# Side-chain changes in a minibinder against a KTSC domain-containing protein

The target was a KTSC domain-containing protein from *Aurantimonas manganoxydans*.

Target sequence: MNSAGGDLIQSRRLGRSALFPRETMLRILAVLLLMTTVAHADDVLDRVKQVNNVRYAALTPSGSSVRAVVYDRHDTQVVRKLCEVSSDFRYVFIVPLGEFNKAHRELNRVPITRTVQHSCKG

Starting binder sequence: QYRELRRRLALLKAGRASEAERRRILREFEDAMIDHRRRNGRPPPGFEEMFGNLDPDEFFRAMERFLQ

Predicted structure:
């Protein structure tokens, strides 16, 4: 509380008092897109995280792609098993554990170019 | 090819898409971006925002950048 680490991040990005209908509409629409995909994918994400070799994972907003942090990036079965979790999956992005650790275990900080993309169909 | 995607984005921005249509439109953009990366060997504009970042404020910008 009294430390210099108490930055007001929420105030700098979101705490503005000005409310325009356009910006509010865009935020509502973006939240609706995110909420519908997250609510739809809750059970699916749990099953993804249970796949052997998967350390952590997240789904894309559409629910059709998964980013999966793996312990062993040379395991040839992990992509197939991930694709089998849901018939809706189209793409898998394999995140090497080293890249996850370089990003301080924050998946959204791993550049997508540092992942390996695989197609579930064809 | 991108003519239809521009129409889809306009529907999203106008708020006229159902929940199912919104998910389908997102998939169409994702598929197009993946195809672009495969054909060109590098991601198109908007790719990181669409696949690597879960910030909802970035989704419309990602789609617009892709179509530019």
């Amino acid at each position: 509380m009294n430390s210099a680490g108490g930055d007001l991040i929420q105030s700098r990005r979101l705490g503005r008092s000005a409310l325009f209908p356009r910006e509010t509409m865009l935020r509502i629409l973006a939240v609706l897109l995110l909420m519908t995909t997250v609510a739809h994918a809750d059970d699916v994400l749990d099953r993804v995280k249970q796949v052997n070799n998967v350390r952590y994972a997240a789904l894309t907003p559409s629910g059709s792609s998964v980013r999966a942090v793996v312990y062993d990036r040379h395991d040839t079965q992990v992509v197939r098993k991930l694709c089998e979790v849901s018939s809706d999956f189209r793409y898998v992005f394999i995140v090497p554990l080293g890249e996850f650790n370089k990003a301080h275990r924050e998946l959204n900080r791993v550049p997508i170019t540092r992942t390996v993309q695989h197609s579930c169909k064809g | 090819q991108y003519r239809e995607l521009r129409r889809r984005l306009a529907l999203l921005k106008a708020g006229r898409a159902s929940e199912a249509e919104r998910r389908r439109i997102l998939r169409e953009f994702e598929d197009a971006m993946i195809d672009h990366r495969r054909r060109n060997g590098r991601p198109p504009p908007g790719f990181e925002e669409m696949f690597g970042n879960l910030d909802p404020d970035e989704f419309f910008r990602a789609m617009e950048r892709f179509l530019q």

All structures and outcomes described here were computed, not measured.

## 1. R37Y + R38D

The R37Y + R38D mutant was a poorer predicted binder than the starting design. In binder helix 2, Arg37 had hydrogen-bonded to target Gln117, whereas Tyr37 lay against target Ile112 and Asp38 only grazed Gln117. Binder Gly52 also lost its backbone hydrogen bond to target Arg67. The new packing may not have repaid these polar losses.

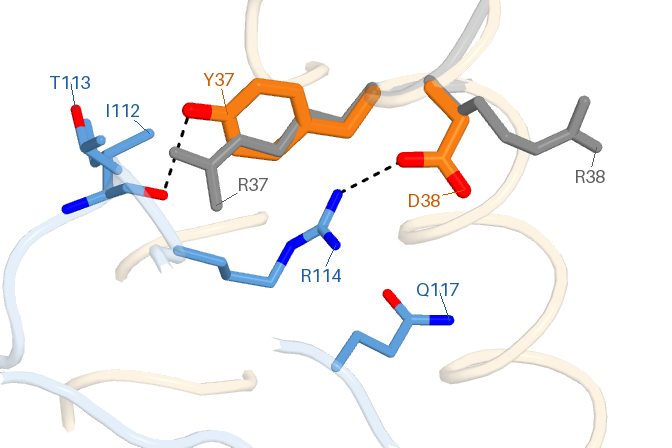
R37Y + R38D near target Ile112 and Gln117, with the old binder laid onto the new pose, old side chains gray, new ones orange and target residues blue. These views use one predicted model apiece and draw its polar contacts as dashes; a bond that most other predictions lack is treated as absent in the text.

## 2. F47Y

F47Y left predicted binding essentially unchanged. Like phenylalanine, the tyrosine in binder helix 3 packed against target Ile112, and it added a hydrogen bond to target Gln117. Such bonds can yield little when they merely replace bonds to water.

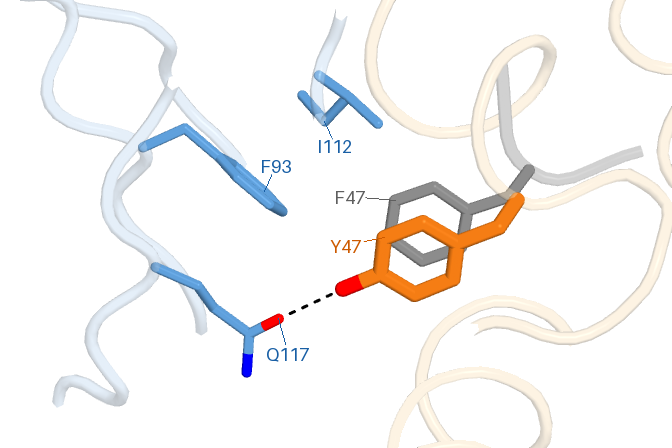
F47Y with target Phe93, Ile112 and Gln117.

## 3. E30L

Predicted binding was much weaker with E30L. Glu30, in binder helix 2, had hydrogen-bonded to target Thr60 and Ser62. A leucine side chain cannot accept such bonds, which may explain why the mutant could not be placed reliably on the target.

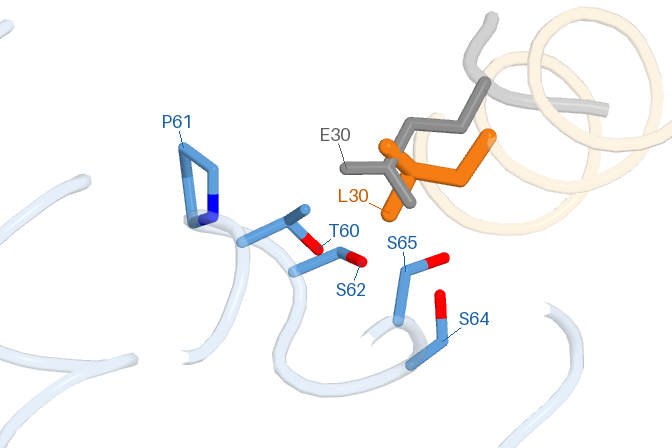
E30L laid onto the earlier pose, beside target Thr60, Pro61 and Ser62.

## 4. F51Y + F59M

F51Y + F59M was expected to be a weaker binder than the running best. In binder helix 3, Tyr51 kept the phenylalanine's contacts with target Thr60 and Phe93, adding Ile112 and a backbone hydrogen bond to Arg67. Met59, in helix 4, still touched target Pro61. These contacts did not explain the decline.

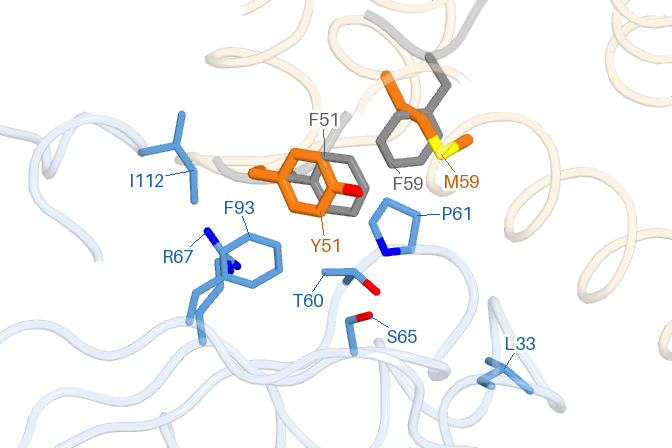
F51Y + F59M with target Thr60, Pro61, Arg67, Phe93 and Ile112.

## 5. F51W

F51W gave a poorer predicted binder, with no dependable pose. Binder Phe51 had rested against target Thr60 and Phe93, a space that may have been too small for tryptophan's double ring.

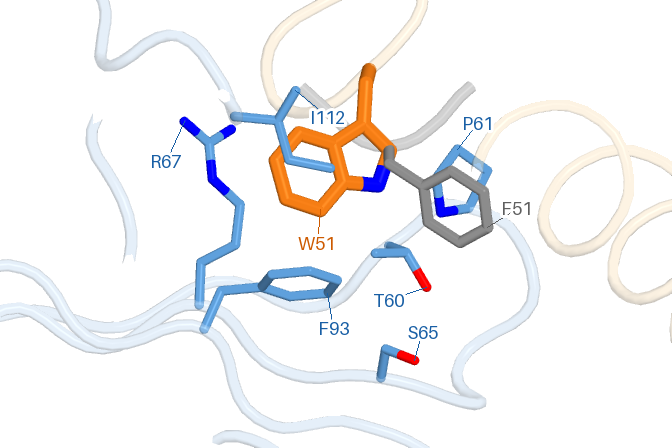
F51W with target Thr60, Phe93 and Ile112.

## 6. F47Y + F60I

With F47Y + F60I, predicted binding stayed about level. Binder Tyr47 again bonded to target Gln117 and packed against Ile112, now also reaching Phe93, while binder Phe51 left target Thr60. Position 60, in binder helix 4, made no consistent contact with either side chain.

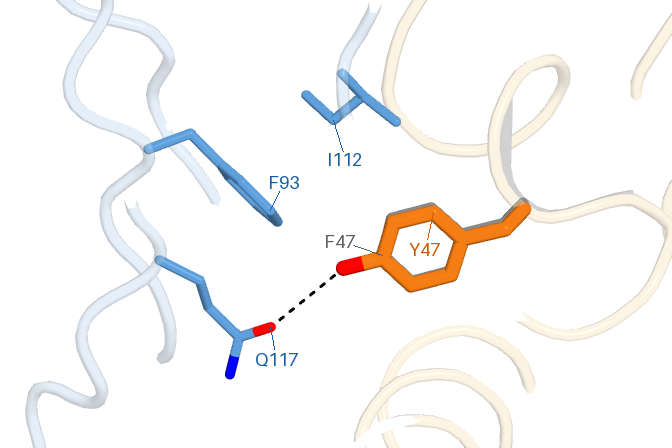
F47Y with target Phe93, Ile112 and Gln117.

## 7. E30D

The E30D mutant was expected to be a far weaker binder, and its pose was uncertain. Aspartate kept the charge of binder Glu30 but was one methylene shorter. Together with E30L, this suggested that target Thr60 and Ser62 required both a hydrogen-bond acceptor and glutamate's reach.

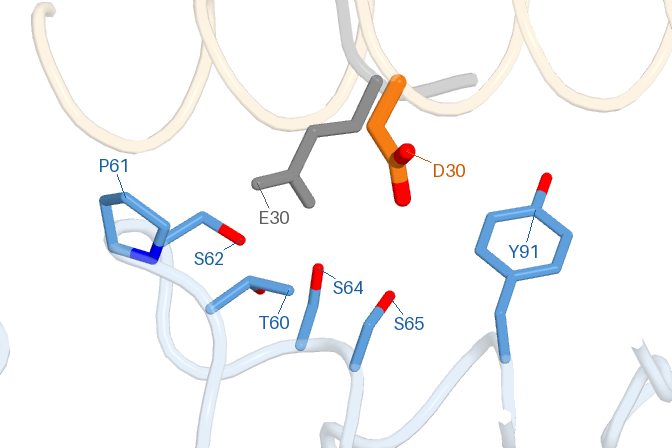
E30D laid onto the earlier pose, beside target Thr60, Ser62 and Ser64.

## 8. R22H + E48R

R22H + E48R made predicted binding much weaker, and no reliable pose emerged. Arg22, in binder helix 2, had lacked a stable contact, whereas Glu48, in helix 3, had packed against target Pro111 and Ile112 and bonded to the Ile112 backbone. A long, positive arginine may have suited that loop badly, but neither change was tested alone.

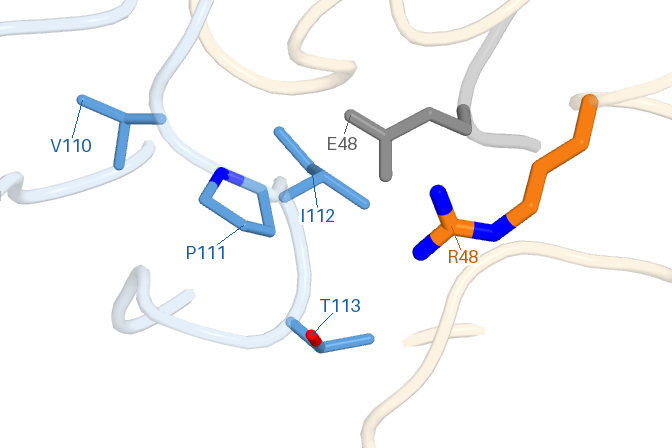
E48R laid onto the earlier pose, beside target Pro111 and Ile112.

## 9. M50Y + G52N

M50Y + G52N was a better predicted binder and became the running best. In binder helix 3, Met50 had only brushed target Pro61, but Tyr50 packed against it, as aromatic rings often do with proline. Gly52 had bonded to target Arg67 through its backbone; Asn52 bonded to both Arg67 and the backbone of target Val110. Either change, or both, could have supplied the gain.

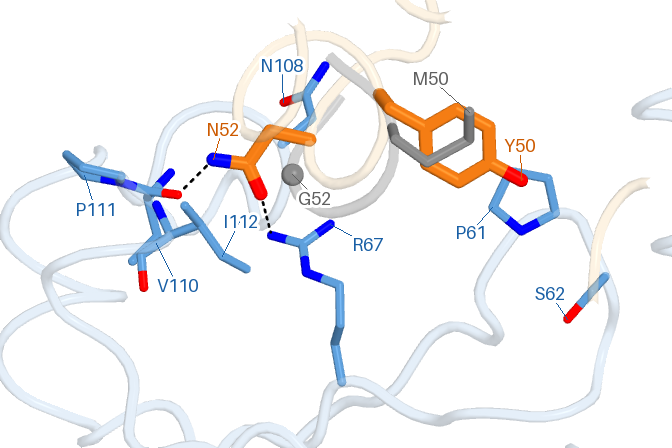
M50Y + G52N with target Pro61, Arg67 and Val110.

## 10. F47Y + E48D

Predicted binding became far weaker with F47Y + E48D. Binder Tyr47 packed against target Ile112 and bonded to Gln117. Asp48 retained the glutamate's packing and backbone hydrogen bond at Ile112 but lost target Pro111. The shorter side chain may have mattered, although the tyrosine could also have been responsible in this new background.

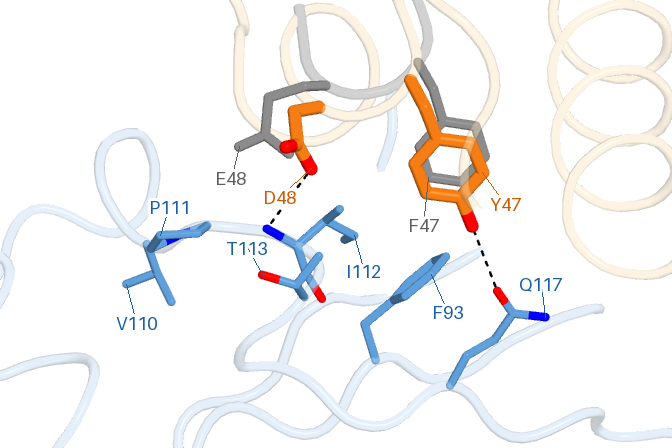
F47Y + E48D with target Pro111, Ile112 and Gln117.

## 11. R22H + N52D

R22H + N52D was a much poorer predicted binder, without a trustworthy pose. Binder Asn52 had bonded to target Arg67 and the Val110 backbone, and aspartate lacks the amide that can donate to a backbone carbonyl. However, R22H was present in both this mutant and mutant 8, so it could have contributed to both losses.

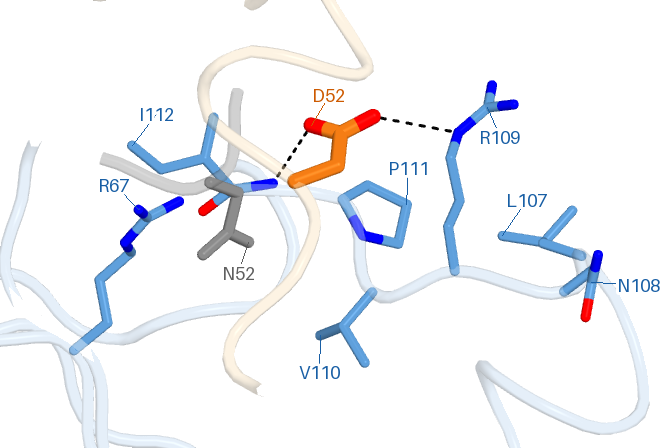
N52D with target Arg67, Asn108 and Val110.

## 12. F47Y

On the running best carrying Tyr50 and Asn52, F47Y alone made predicted binding much weaker. Binder Tyr47 still packed against target Ile112 but formed no bond to Gln117. An unpartnered hydroxyl might have been costly, though mutant 10 fared badly even with that bond. A change tolerated earlier was thus unfavorable here, and E48D was not needed to explain mutant 10.

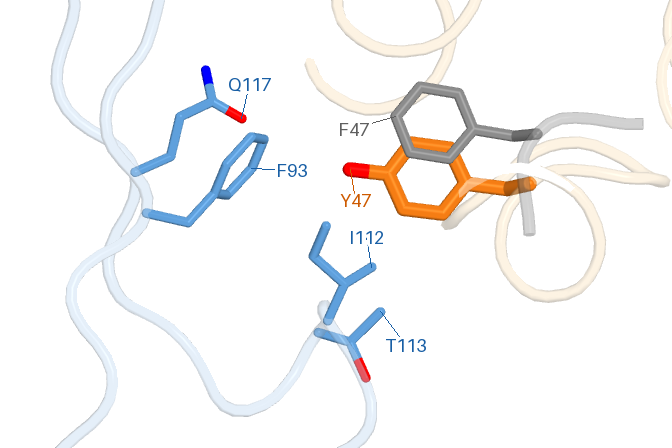
F47Y with target Ile112, Thr113 and Gln117.

## 13. L54R

L54R was expected to be a stronger binder and was carried forward. In a binder loop, Arg54 packed against target Asn108, as leucine had, despite lying near the like-charged target Arg109. Binder Phe60 gained contact with target Leu33, while binder Phe51 lost target Phe93 and its backbone bond to Arg67. The contacts offered no clear reason for the improvement.

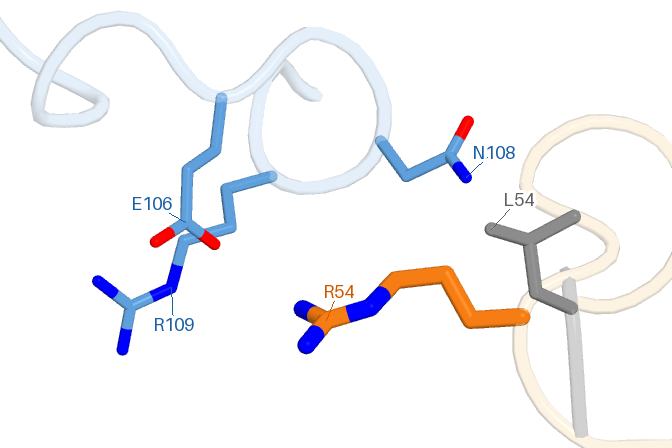
L54R with target Glu106, Asn108 and Arg109.

## 14. R54A

Predicted binding was weaker after R54A. Binder Ala54 no longer reached target Asn108, and binder Lys13, Arg22 and Pro56 lost contact with target Leu26, Leu33 and Val31, respectively. New hydrogen bonds from binder Phe51 and Asn52 evidently did not compensate. Arginine's length may have helped to maintain the wider arrangement.

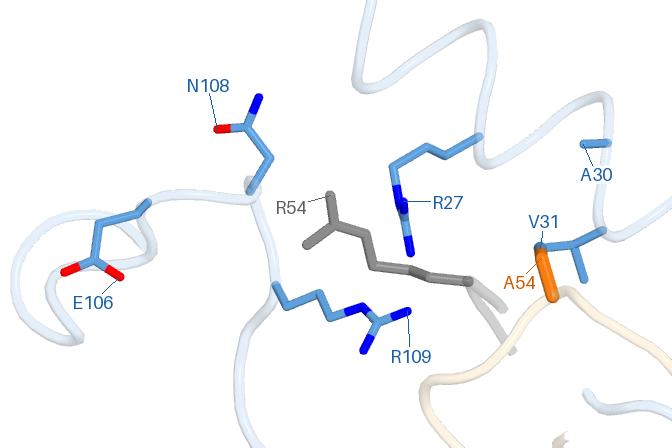
R54A with target Val31, Asn108 and Arg109.

## 15. R23V + F59M

The R23V + F59M mutant was a far poorer predicted binder. Position 23, in binder helix 2, only skimmed target Ser62 before and after. In the running best, binder Phe59 had packed against target Ala30, Leu33, Leu34 and Pro61, but Met59 kept only Pro61, and several other packing contacts disappeared. Losing the ring was a plausible cause, though valine's low helix propensity could also have counted.

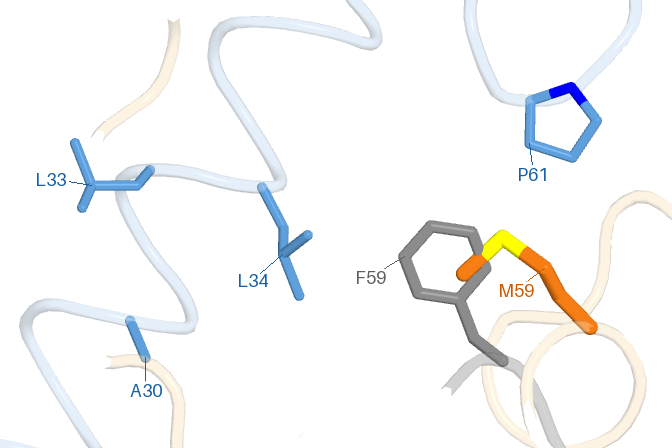
F59M with target Ala30, Leu33, Leu34 and Pro61.

## 16. E48V + F59W

E48V + F59W gave stronger predicted binding and became the running best. Binder Val48 kept nonpolar contact with target Pro111 but gave up the glutamate's packing and hydrogen bond at Ile112. Nearby, binder Phe47 gained target Thr113, and binder Asn52 gained Pro111 and a bond to the Val110 backbone, although binder Arg54 left target Asn108 and Arg109.

Binder Trp59 touched only target Pro61, like Met59 before it, so breadth of contact at this position did not account for the outcomes. A large ring against proline, or a closer fit along the Pro111 loop, may have helped; the two changes were not separated.

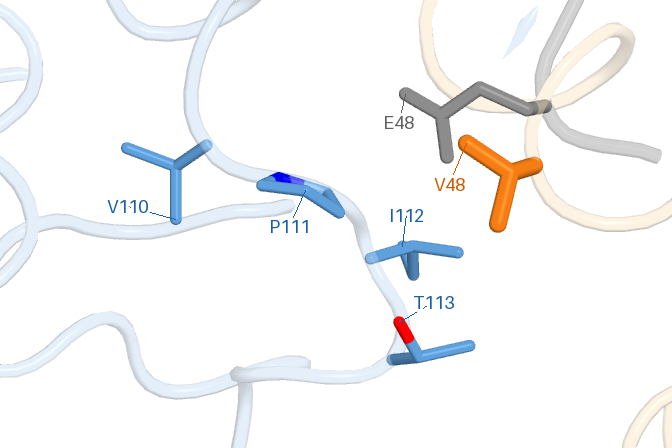
E48V with target Val110, Pro111, Ile112 and Thr113.

## 17. P43H + F47L

With P43H + F47L, the design was expected to be a much weaker binder. His43, in a binder loop, kept proline's contact with target Thr113. Binder Leu47 retained target Ile112 but lost Thr113, and binder Asn52 shifted its packing from target Pro111 to Asn108. The smaller side chain at 47, the loss of proline's rigidity, or both may have loosened the fit.

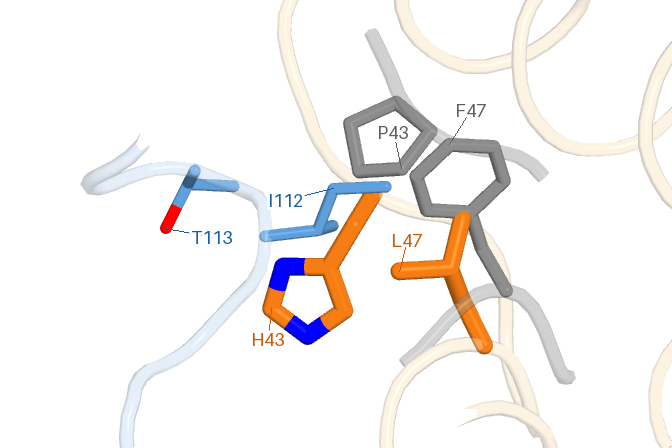
P43H + F47L with target Ile112 and Thr113.

## The resulting design

The best design overall was mutant 16, which carried E48V + M50Y + G52N + L54R + F59W. It was a far better predicted binder than the starting design, and its interface was modelled with confidence.

Final binder sequence: QYRELRRRLALLKAGRASEAERRRILREFEDAMIDHRRRNGRPPPGFVEYFNNRDPDEWFRAMERFLQ

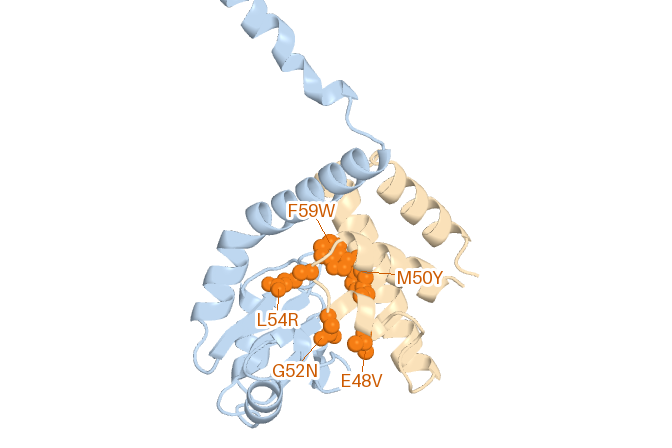
The final complex, with the target pale blue, the binder pale orange and side chains that differ from the start shown as orange spheres.

## What the target wanted from a binder

The predictions favored glutamate at binder position 30, hydrogen-bonded to target Thr60 and Ser62; neither leucine nor aspartate could replace it. Along the same helix, binder Leu26 packed against target Pro61 and Ser62, Ile34 lay against target Tyr91, and Asp31 formed a salt bridge with target Arg90, though these three positions were never varied.

Aromatic side chains carried much of the remaining interface: binder Tyr50 and Trp59 on target Pro61, Phe51 on target Thr60 and Ile112, and Phe47 on target Ile112 and Thr113. The target loop around Pro111 was best served by a small nonpolar residue at binder position 48 and a neutral amide at 52, which finally bonded to the backbones of target Asn108, Val110 and Ile112. The changes at 48, 50, 52 and 59 were favored only as pairs. At binder position 54, arginine was preferred to leucine and alanine.

The predictions argued against tryptophan at binder position 51 and, once Tyr50 and Asn52 were present, tyrosine at 47. With less certainty, because each came with a second change, they disfavored replacing binder Pro43 or Arg37, and introducing leucine at 47, arginine at 48, aspartate at 52 or methionine at 59.